# Minibinder replacements against a Chitinophaga acyl carrier protein

The target was an acyl carrier protein from Chitinophaga.

Target sequence: MGPWLYTCAQCGAQNHFEVSAMLLPEIHCRACGFVKTNPPEVRERVGKALEEHKWYAGFLELILAVEEELGISFEDADFPQPFVIWRRLLEVTLQRAGTVVAEKQAMGILSHCAGITEMDIRQRLDEPVHV

Starting binder sequence: VRSLEVLLLNILLRVYRILRRRNGSSYRFSEETREEAIVVASYLLAQGTDSDEIVEEIVDIIEQ

Here is the predicted structure of the unmutated complex.
Amino acid sequence: MGPWLYTCAQCGAQNHFEVSAMLLPEIHCRACGFVKTNPPEVRERVGKALEEHKWYAGFLELILAVEEELGISFEDADFPQPFVIWRRLLEVTLQRAGTVVAEKQAMGILSHCAGITEMDIRQRLDEPVHV
Amino acid sequence: VRSLEVLLLNILLRVYRILRRRNGSSYRFSEETREEAIVVASYLLAQGTDSDEIVEEIVDIIEQ
């Protein structure tokens, strides 16, 4: 991933920093020396976010695969909480696909993208999507 | 209004959609890229940056 472009609050100079600079206590503008402080609570939130992202990474990849296979886009409201159940995922998939896709086809796409059988999905409809 | 995890999920989905549109449907985040995107997103959220601007910033960083 390329450098982060930081625009200095004091002089307006554009600075190219490594993303890791966001974790430092202070960032110094190369043009004027202005010091941007990164408070400990900000650095702690970033660390927590890194630790917690693992529980939704598989779900993220599944959602993206389904969007690609069906040519649809899910909306933010489709996932109001981190762990949707398979029934919900099937429902929103059908809703976004409209009348073009039958339930059998949608189930087949979910099975393909998740790498589990349709029977497995039907047995876990009321269980959270874990991939 | 929602948890940080939901906000990050939505930001990453939007970033990924843009990158797939530009680079083809086979585009995938590496684990490293996803982790760096989370660093950027969570940092900028803490600075009060609007989600639309965060999405654009992450795309710009990745495409550099």
């Amino acid at each position: 991933m390329g450098p982060w472009l930081y625009t200095c609050a004091q002089c307006g100079a554009q600075n190219h920093f490594e993303v890791s600079a966001m974790l430092l206590p202070e960032i110094h503008c190369r043009a004027c020396g202005f010091v941007k402080t990164n408070p400990p609570e900000v650095r702690e939130r970033v660390g927590k976010a890194l630790e917690e992202h693992k529980w939704y990474a598989g779900f993220l990849e599944l959602i993206l695969a389904v969007e690609e296979e069906l040519g649809i886009s899910f909306e933010d409201a489709d996932f109001p909480q981190p762990f949707v159940i398979w029934r919900r995922l099937l429902e929103v998939t059908l809703q976004r696909a409209g009348t073009v896709v039958a339930e059998k086809q949608a189930m087949g796409i979910l099975s393909h993208c998740a790498g589990i059988t349709e029977m497995d999905i039907r047995q876990r409809l009321d269980e959270p999507v874990h991939v | 209004v929602r948890s940080l995890e939901v906000l990050l999920l939505n930001i990453l989905l939007r970033v990924y959609r843009i990158l797939r549109r530009r680079n083809g449907s086979s585009y995938r985040f590496s684990e490293e890229t996803r982790e760096e995107a989370i660093v950027v997103a969570s940092y900028l959220l803490a600075q009060g940056t609007d989600s639309d601007e965060i999405v654009e910033e992450i795309v710009d960083i990745i495409e550099q």

Nothing was measured in the laboratory: all structures and effects on binding are a model's predictions.

## Q47Y + Q64N

Binder Q47, in helix 2, hydrogen-bonded to target K36, and the terminal Q64 rested on target P3. The pair was computed to be favorable, and this candidate became the parent sequence. Y47 hydrogen-bonded to target N38 and lay against V42, while N64 only grazed target G2. Tyrosine may suit this mixed polar and nonpolar patch, though neither replacement was tested alone.

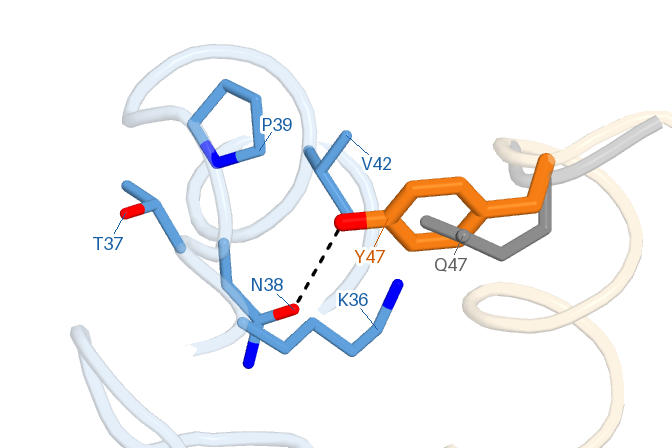
Q47Y, with the old side chain in gray, the new one in orange and target residues including K36, N38 and V42 in blue. These views use one predicted model apiece and draw its polar contacts as dashes; the text counts only contacts that most of the models share.

## L13R + I38T

Binder L13, in helix 1, touched target L60 and L64; I38, in helix 2, touched target A49, L50, H53 and Y56. The computed effect was neutral, so the parent sequence stayed. R13 formed salt bridges with target E67 and D76, and T38 kept its neighbors except target Y56. New charge pairs may have offset lost hydrophobic contact.

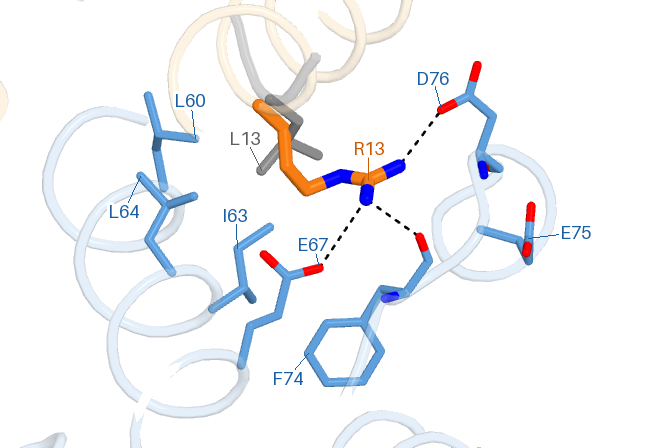
L13R among target L60, L64, E67 and D76.

## F29W + E35V

Binder F29, in a loop, skimmed target E61, and E35, in helix 2, lay against target L50 and H53. This candidate was computed to be favorable, and both replacements were carried forward. W29 reached target L60, and V35 kept target H53. The larger ring plausibly covered more hydrophobic surface, and valine removed a charge near it, but their shares are unknown.

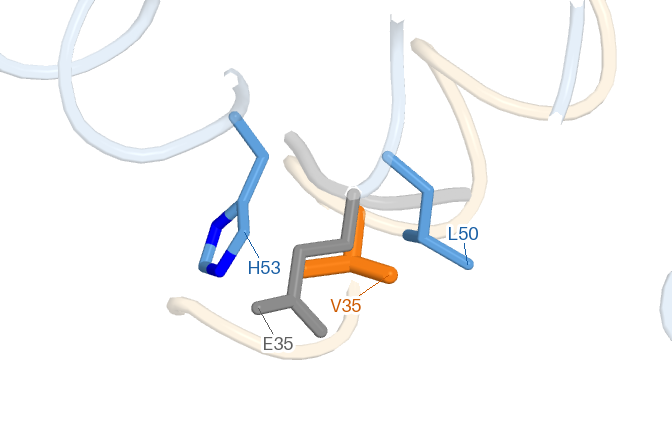
E35V beside target L50 and H53.

## R2E + L8F

Near the binder's N terminus, R2 brushed target D76 and A77, while L8, in helix 1, touched target Y56. Together the replacements were computed to be strongly unfavorable and were dropped. E2 had no stable partner, and F8 met target A49 and Y56. Binder Y16 lost its hydrogen bond to target E61. The ring may have shifted helix 1, or target D76 may have repelled the glutamate.

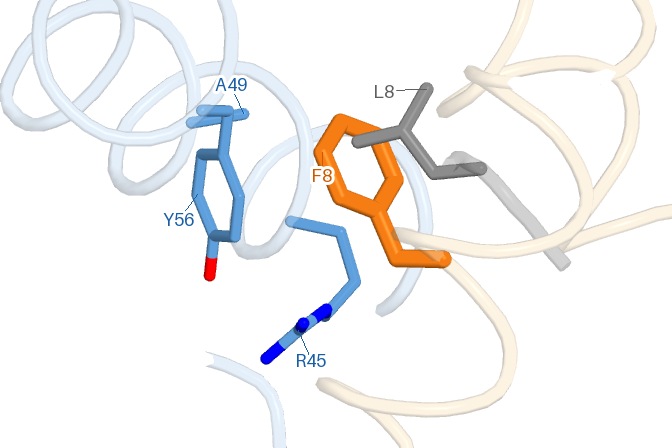
L8F with target R45, A49 and Y56.

## V39I

Binder V39, in helix 2, sat among target V19, M22, L23, V46 and L50. Predicted binding was essentially unchanged, and valine stayed. Isoleucine touched the same residues, suggesting that this hydrophobic pocket had room for another methyl group but gained nothing from it.

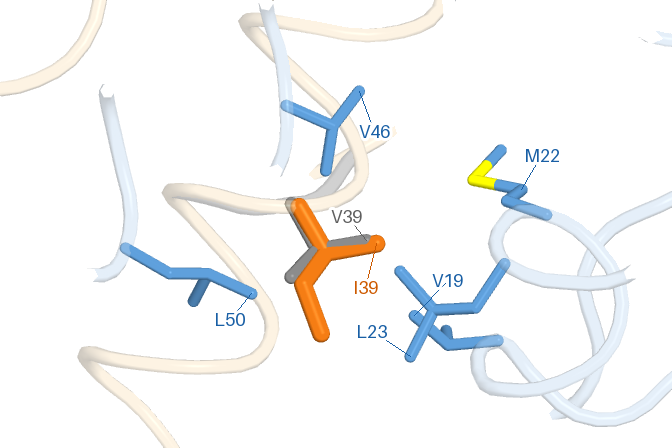
V39I among target V19, M22, L23, V46 and L50.

## L4F + Y43W

Binder L4, in helix 1, touched target R45. Y43, in helix 2, lay among target W4, M22, V42 and V46 and hydrogen-bonded to N38. The candidate was computed to be neutral and was not kept. F4 stayed on target R45; W43 retained the hydrogen bond but traded target V42 for K36. Similar contacts may explain the similar result, although opposing effects could also have canceled.

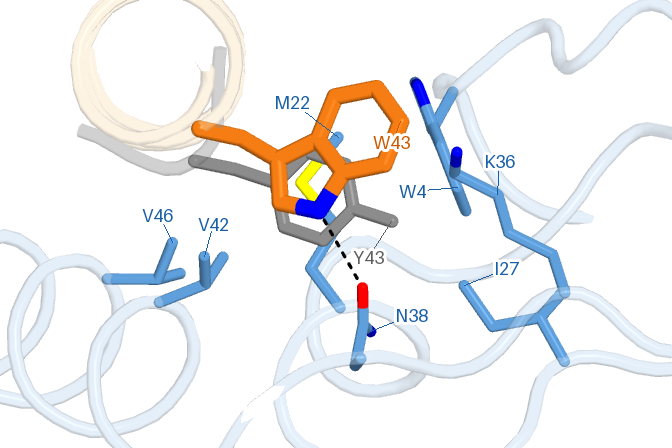
Y43W with target W4, M22, K36, N38 and V42.

## R17F

Binder R17, in helix 1, made a salt bridge with target E67 and a hydrogen bond to the backbone of target F74. Phenylalanine was computed to be unfavorable, so arginine remained. F17 lay against target I63, F74, E75 and D76 but could make neither polar bond. A nonpolar ring probably suited this acidic patch less well than a positive charge.

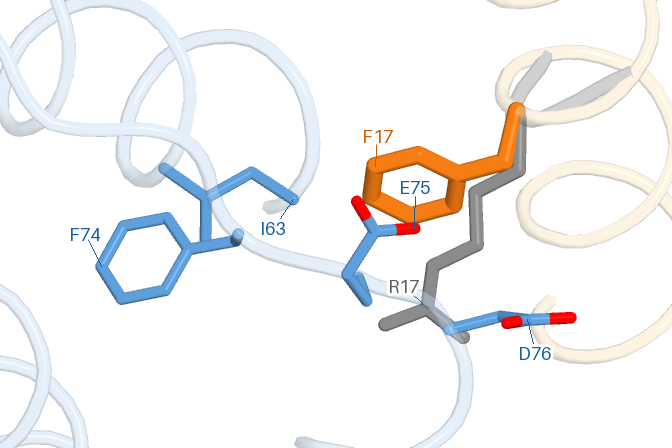
R17F near target I63, F74, E75 and D76, with the old binder laid onto the new pose.

## R20M

Binder R20, in helix 1, touched target L64 and paired with target E68. The replacement made no clear computed difference and was not adopted. M20 kept the leucine contact without the salt bridge, which suggests that this charge pair contributed little.

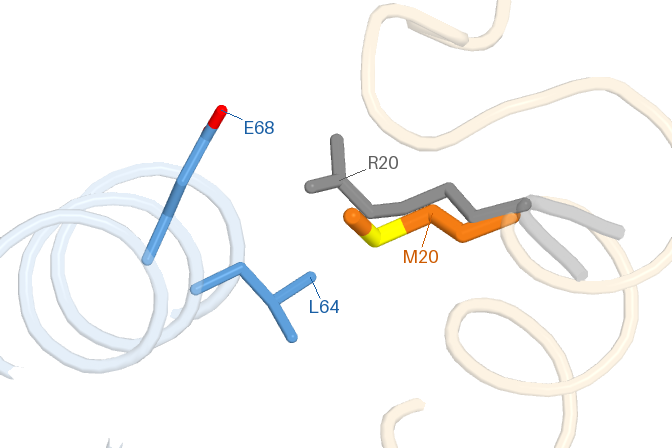
R20M beside target L64 and E68.

## E5V + R17H

In helix 1, binder E5 paired with target K48 and touched P82, while R17 bonded to target E67 and the F74 backbone. The combination was computed to be unfavorable and was set aside. V5 touched target Y56 and P82; H17 touched target L64 and hydrogen-bonded to E67. Both positions lost their salt bridges, and either loss could account for the decline.

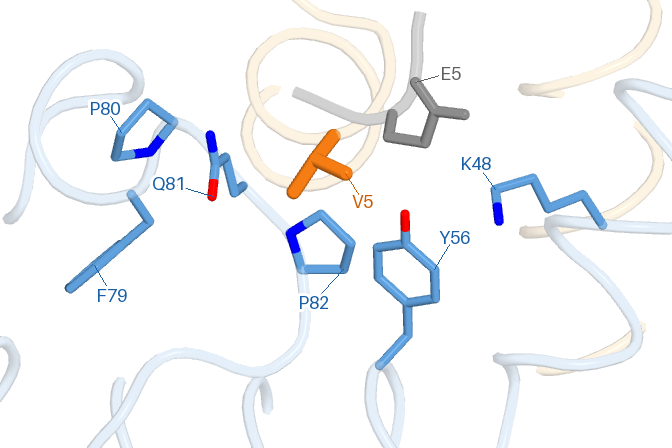
E5V with target K48, Y56 and P82.

## I38F + Y47Q

In helix 2, binder I38 rested on target A49 and H53, and Y47 touched target V42 and hydrogen-bonded to N38. The computed effect was strongly unfavorable, leaving the parent sequence in place. F38 met target H53 and Y56, and Q47 returned to target K36. The ring may have been too bulky at position 38, and the reversion may have undone an earlier gain.

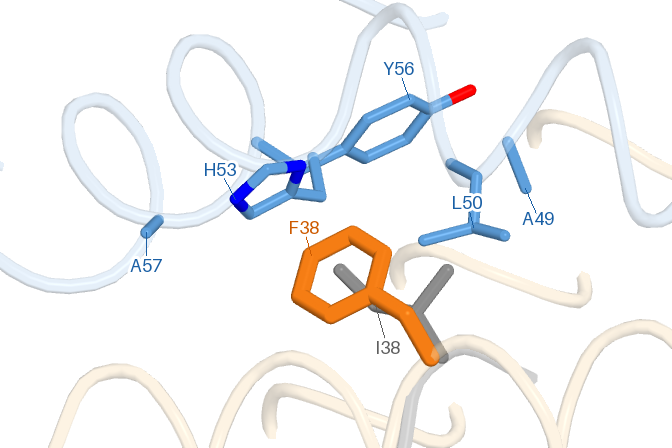
I38F near target A49, H53 and Y56.

## R2P + R34A

Binder R2 lightly touched target D76 and A77, and R34, in helix 2, lay on target A57. These replacements were computed to be favorable and entered the parent sequence. P2 had no lasting contact, A34 only grazed target A57, and binder E31 gained a hydrogen bond to target H53. The contacts at the replaced positions do not explain the gain.

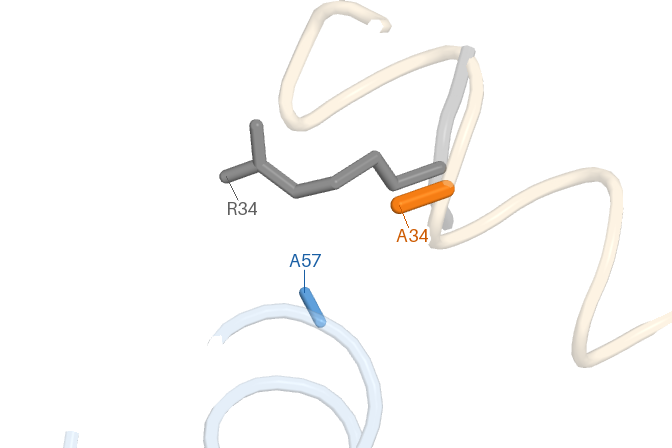
R34A beside target A57.

## Y47W

Binder Y47 now touched target K36 and V42 and hydrogen-bonded to target N38 and the T37 backbone. Tryptophan was computed to be about equivalent, and tyrosine was retained. W47 lay against target K36, P39 and V42 without those hydrogen bonds, so its broader ring may have compensated for them.

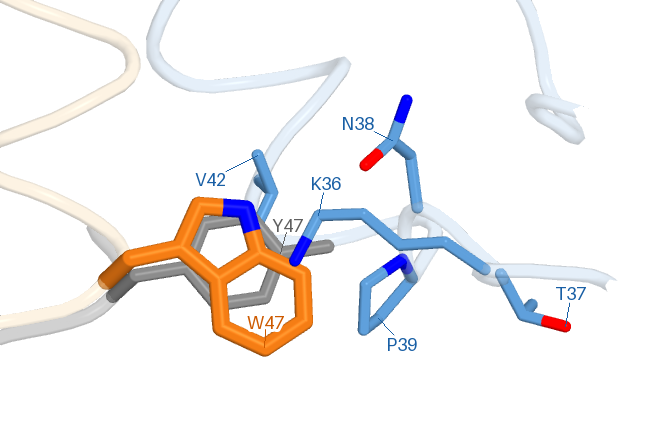
Y47W with target K36, T37, N38, P39 and V42.

## R17K

Binder R17 still engaged target E67 and the F74 backbone. With lysine, predicted binding held level, and the parent sequence was unchanged. K17 preserved both interactions, touched target L64 and hydrogen-bonded to target S73. Set beside the phenylalanine and histidine candidates, this suggests that a long, positively charged side chain was what mattered.

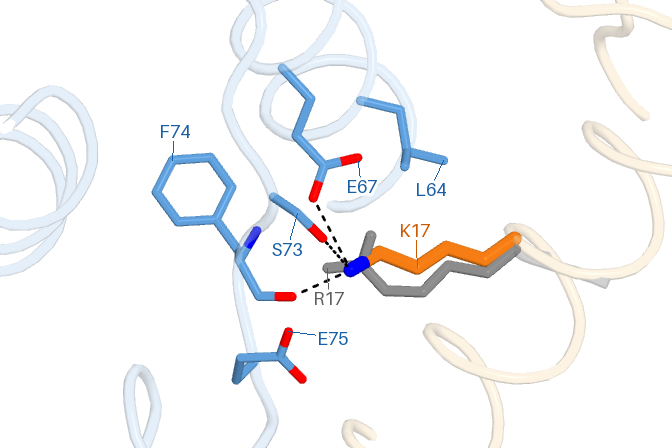
R17K with target L64, E67, S73 and F74.

## R17P + Y43E

Binder R17 held its bonds to target E67 and F74, while Y43 nestled among target W4, M22, N38, V42 and V46. This candidate was computed to be strongly unfavorable and was discarded. It could not be placed reliably on the target, so its contacts are unknown. Proline may have disrupted helix 1, and glutamate would have brought a charge into a largely hydrophobic pocket.

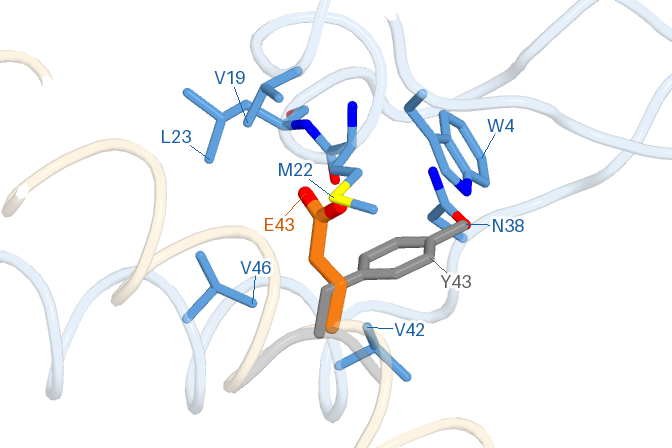
Y43E laid onto the earlier design's pose, near target W4, M22, N38 and V46.

## E5L + A37R

Binder E5 paired with target K48 and touched P82; A37, in helix 2, just reached target M1. The pair was computed to be highly unfavorable and went no further. L5 kept only target P82, and R37 found no consistent partner. As with E5V, the lost salt bridge may have mattered, though arginine could also have disturbed helix 2.

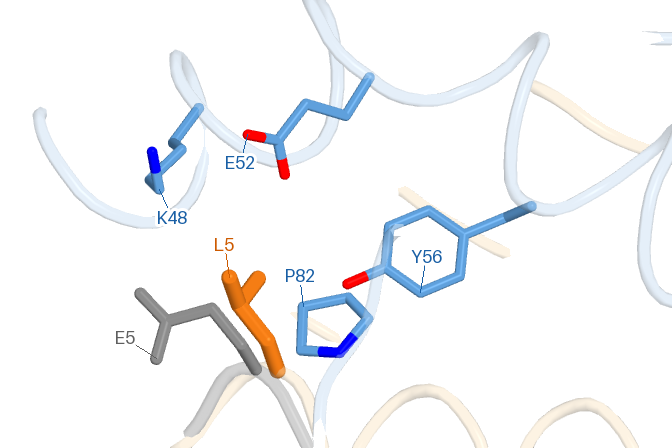
E5L near target K48, E52, Y56 and P82.

## E36W + Y43V

In helix 2, binder E36 touched target M1 and V19, and Y43 occupied the pocket by target W4 and M22. The outcome was computed to be strongly unfavorable, and neither replacement was kept. No dependable binding pose emerged. Valine was probably too short to fill the pocket and could not hydrogen-bond to target N38, but the bulky W36 may also have interfered.

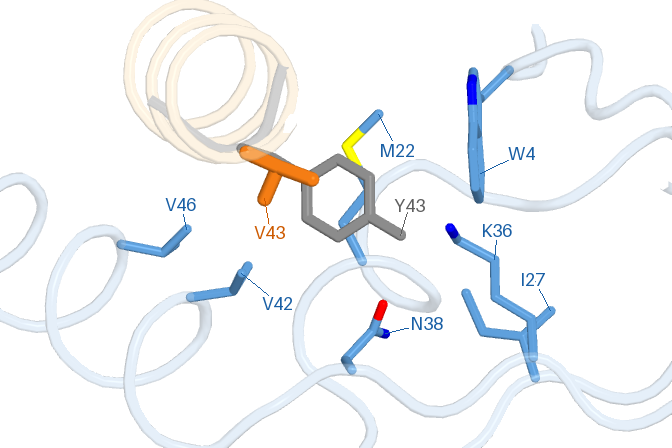
Y43V laid onto the earlier design's pose, near target W4, M22, N38 and V42.

## L4F

Binder L4 rested against target R45. On its own, this replacement was computed to be favorable, and it joined the parent sequence. F4 kept the same partner, while binder A46 gained contact with target R45 and binder Y47 with target P39. An aromatic ring may suit arginine's flat, charged group better than leucine does. In the earlier neutral pairing, Y43W or the different parent sequence may have masked the benefit.

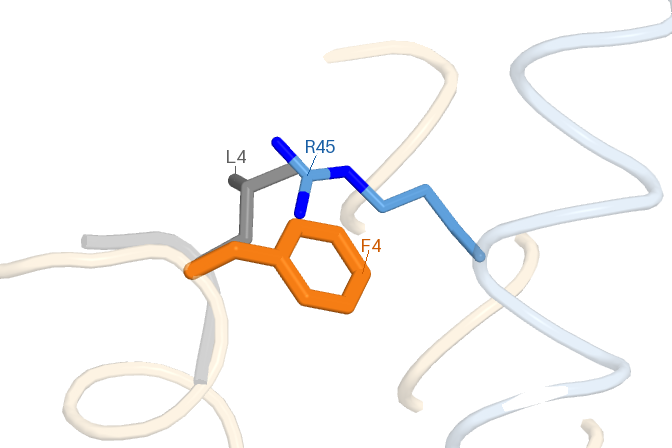
L4F beside target R45.

## L13K + E36V

Binder L13 touched target L60, I63 and L64, and E36 touched target M1 and V19. The computed result was neutral, so neither replacement was adopted. K13 kept target L60 and formed a salt bridge with D76, while V36 only brushed target V19. As with L13R, a charge pair may have made up for reduced hydrophobic contact.

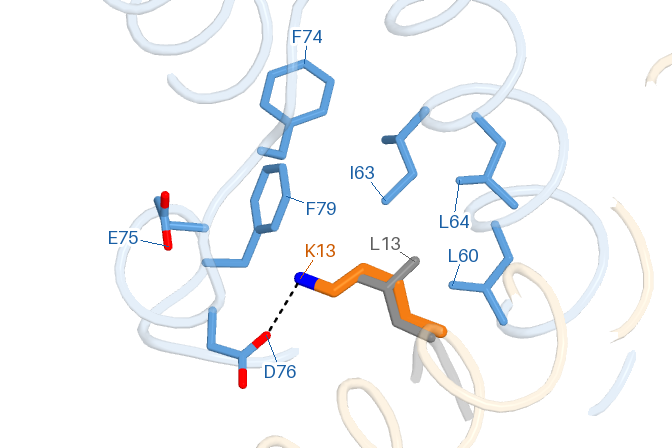
L13K among target L60, I63, L64 and D76.

## The resulting design

The best design carried R2P + L4F + F29W + R34A + E35V + Q47Y + Q64N. It was computed to be far more favorable than the start, and its interface was predicted with confidence.

Final binder sequence: VPSFEVLLLNILLRVYRILRRRNGSSYRWSEETAVEAIVVASYLLAYGTDSDEIVEEIVDIIEN

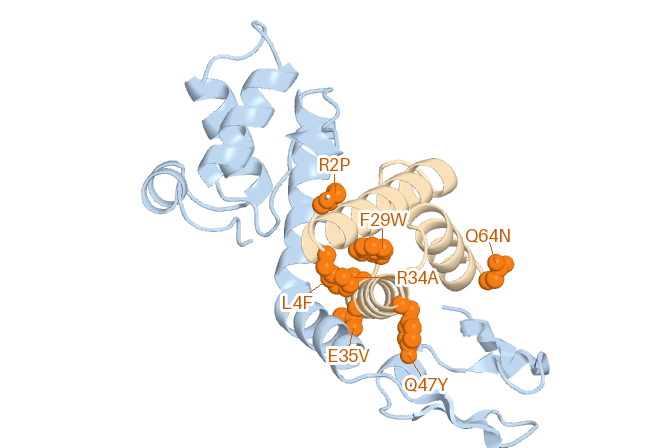
The final complex, with the target in pale blue, the binder in pale orange and side chains that differ from the start as orange spheres.

## What this target wants from a binder

In helix 1, the predictions favored a hydrophobic face flanked by complementary charges. Binder L8, L9, L12, L13 and Y16 covered the target helix from W55 to L64, assisted by binder W29 in the following loop. At one end, the preferred designs had an aromatic ring at position 4 against target R45 and glutamate at position 5 against target K48. At the other, position 17 did best with arginine or lysine facing target E67. The charge at position 20 appeared dispensable, and position 13 tolerated long basic side chains in paired replacements.

In helix 2, the predictions favored valine or isoleucine at position 39, in the pocket around target M22 and L23, and tyrosine or tryptophan at positions 43 and 47, near target N38. Small nonpolar residues at positions 34 and 35 accompanied gains, though neither was tested alone.

The clearest thing to avoid was a nonpolar ring in place of the positive charge at binder position 17. Other warnings came only from pairs, so their causes remain uncertain: losing the acid at position 5, putting histidine or proline at 17, removing the ring at 43 or 47, adding bulk at 8, 36, 37 or 38, and placing an acid at 2.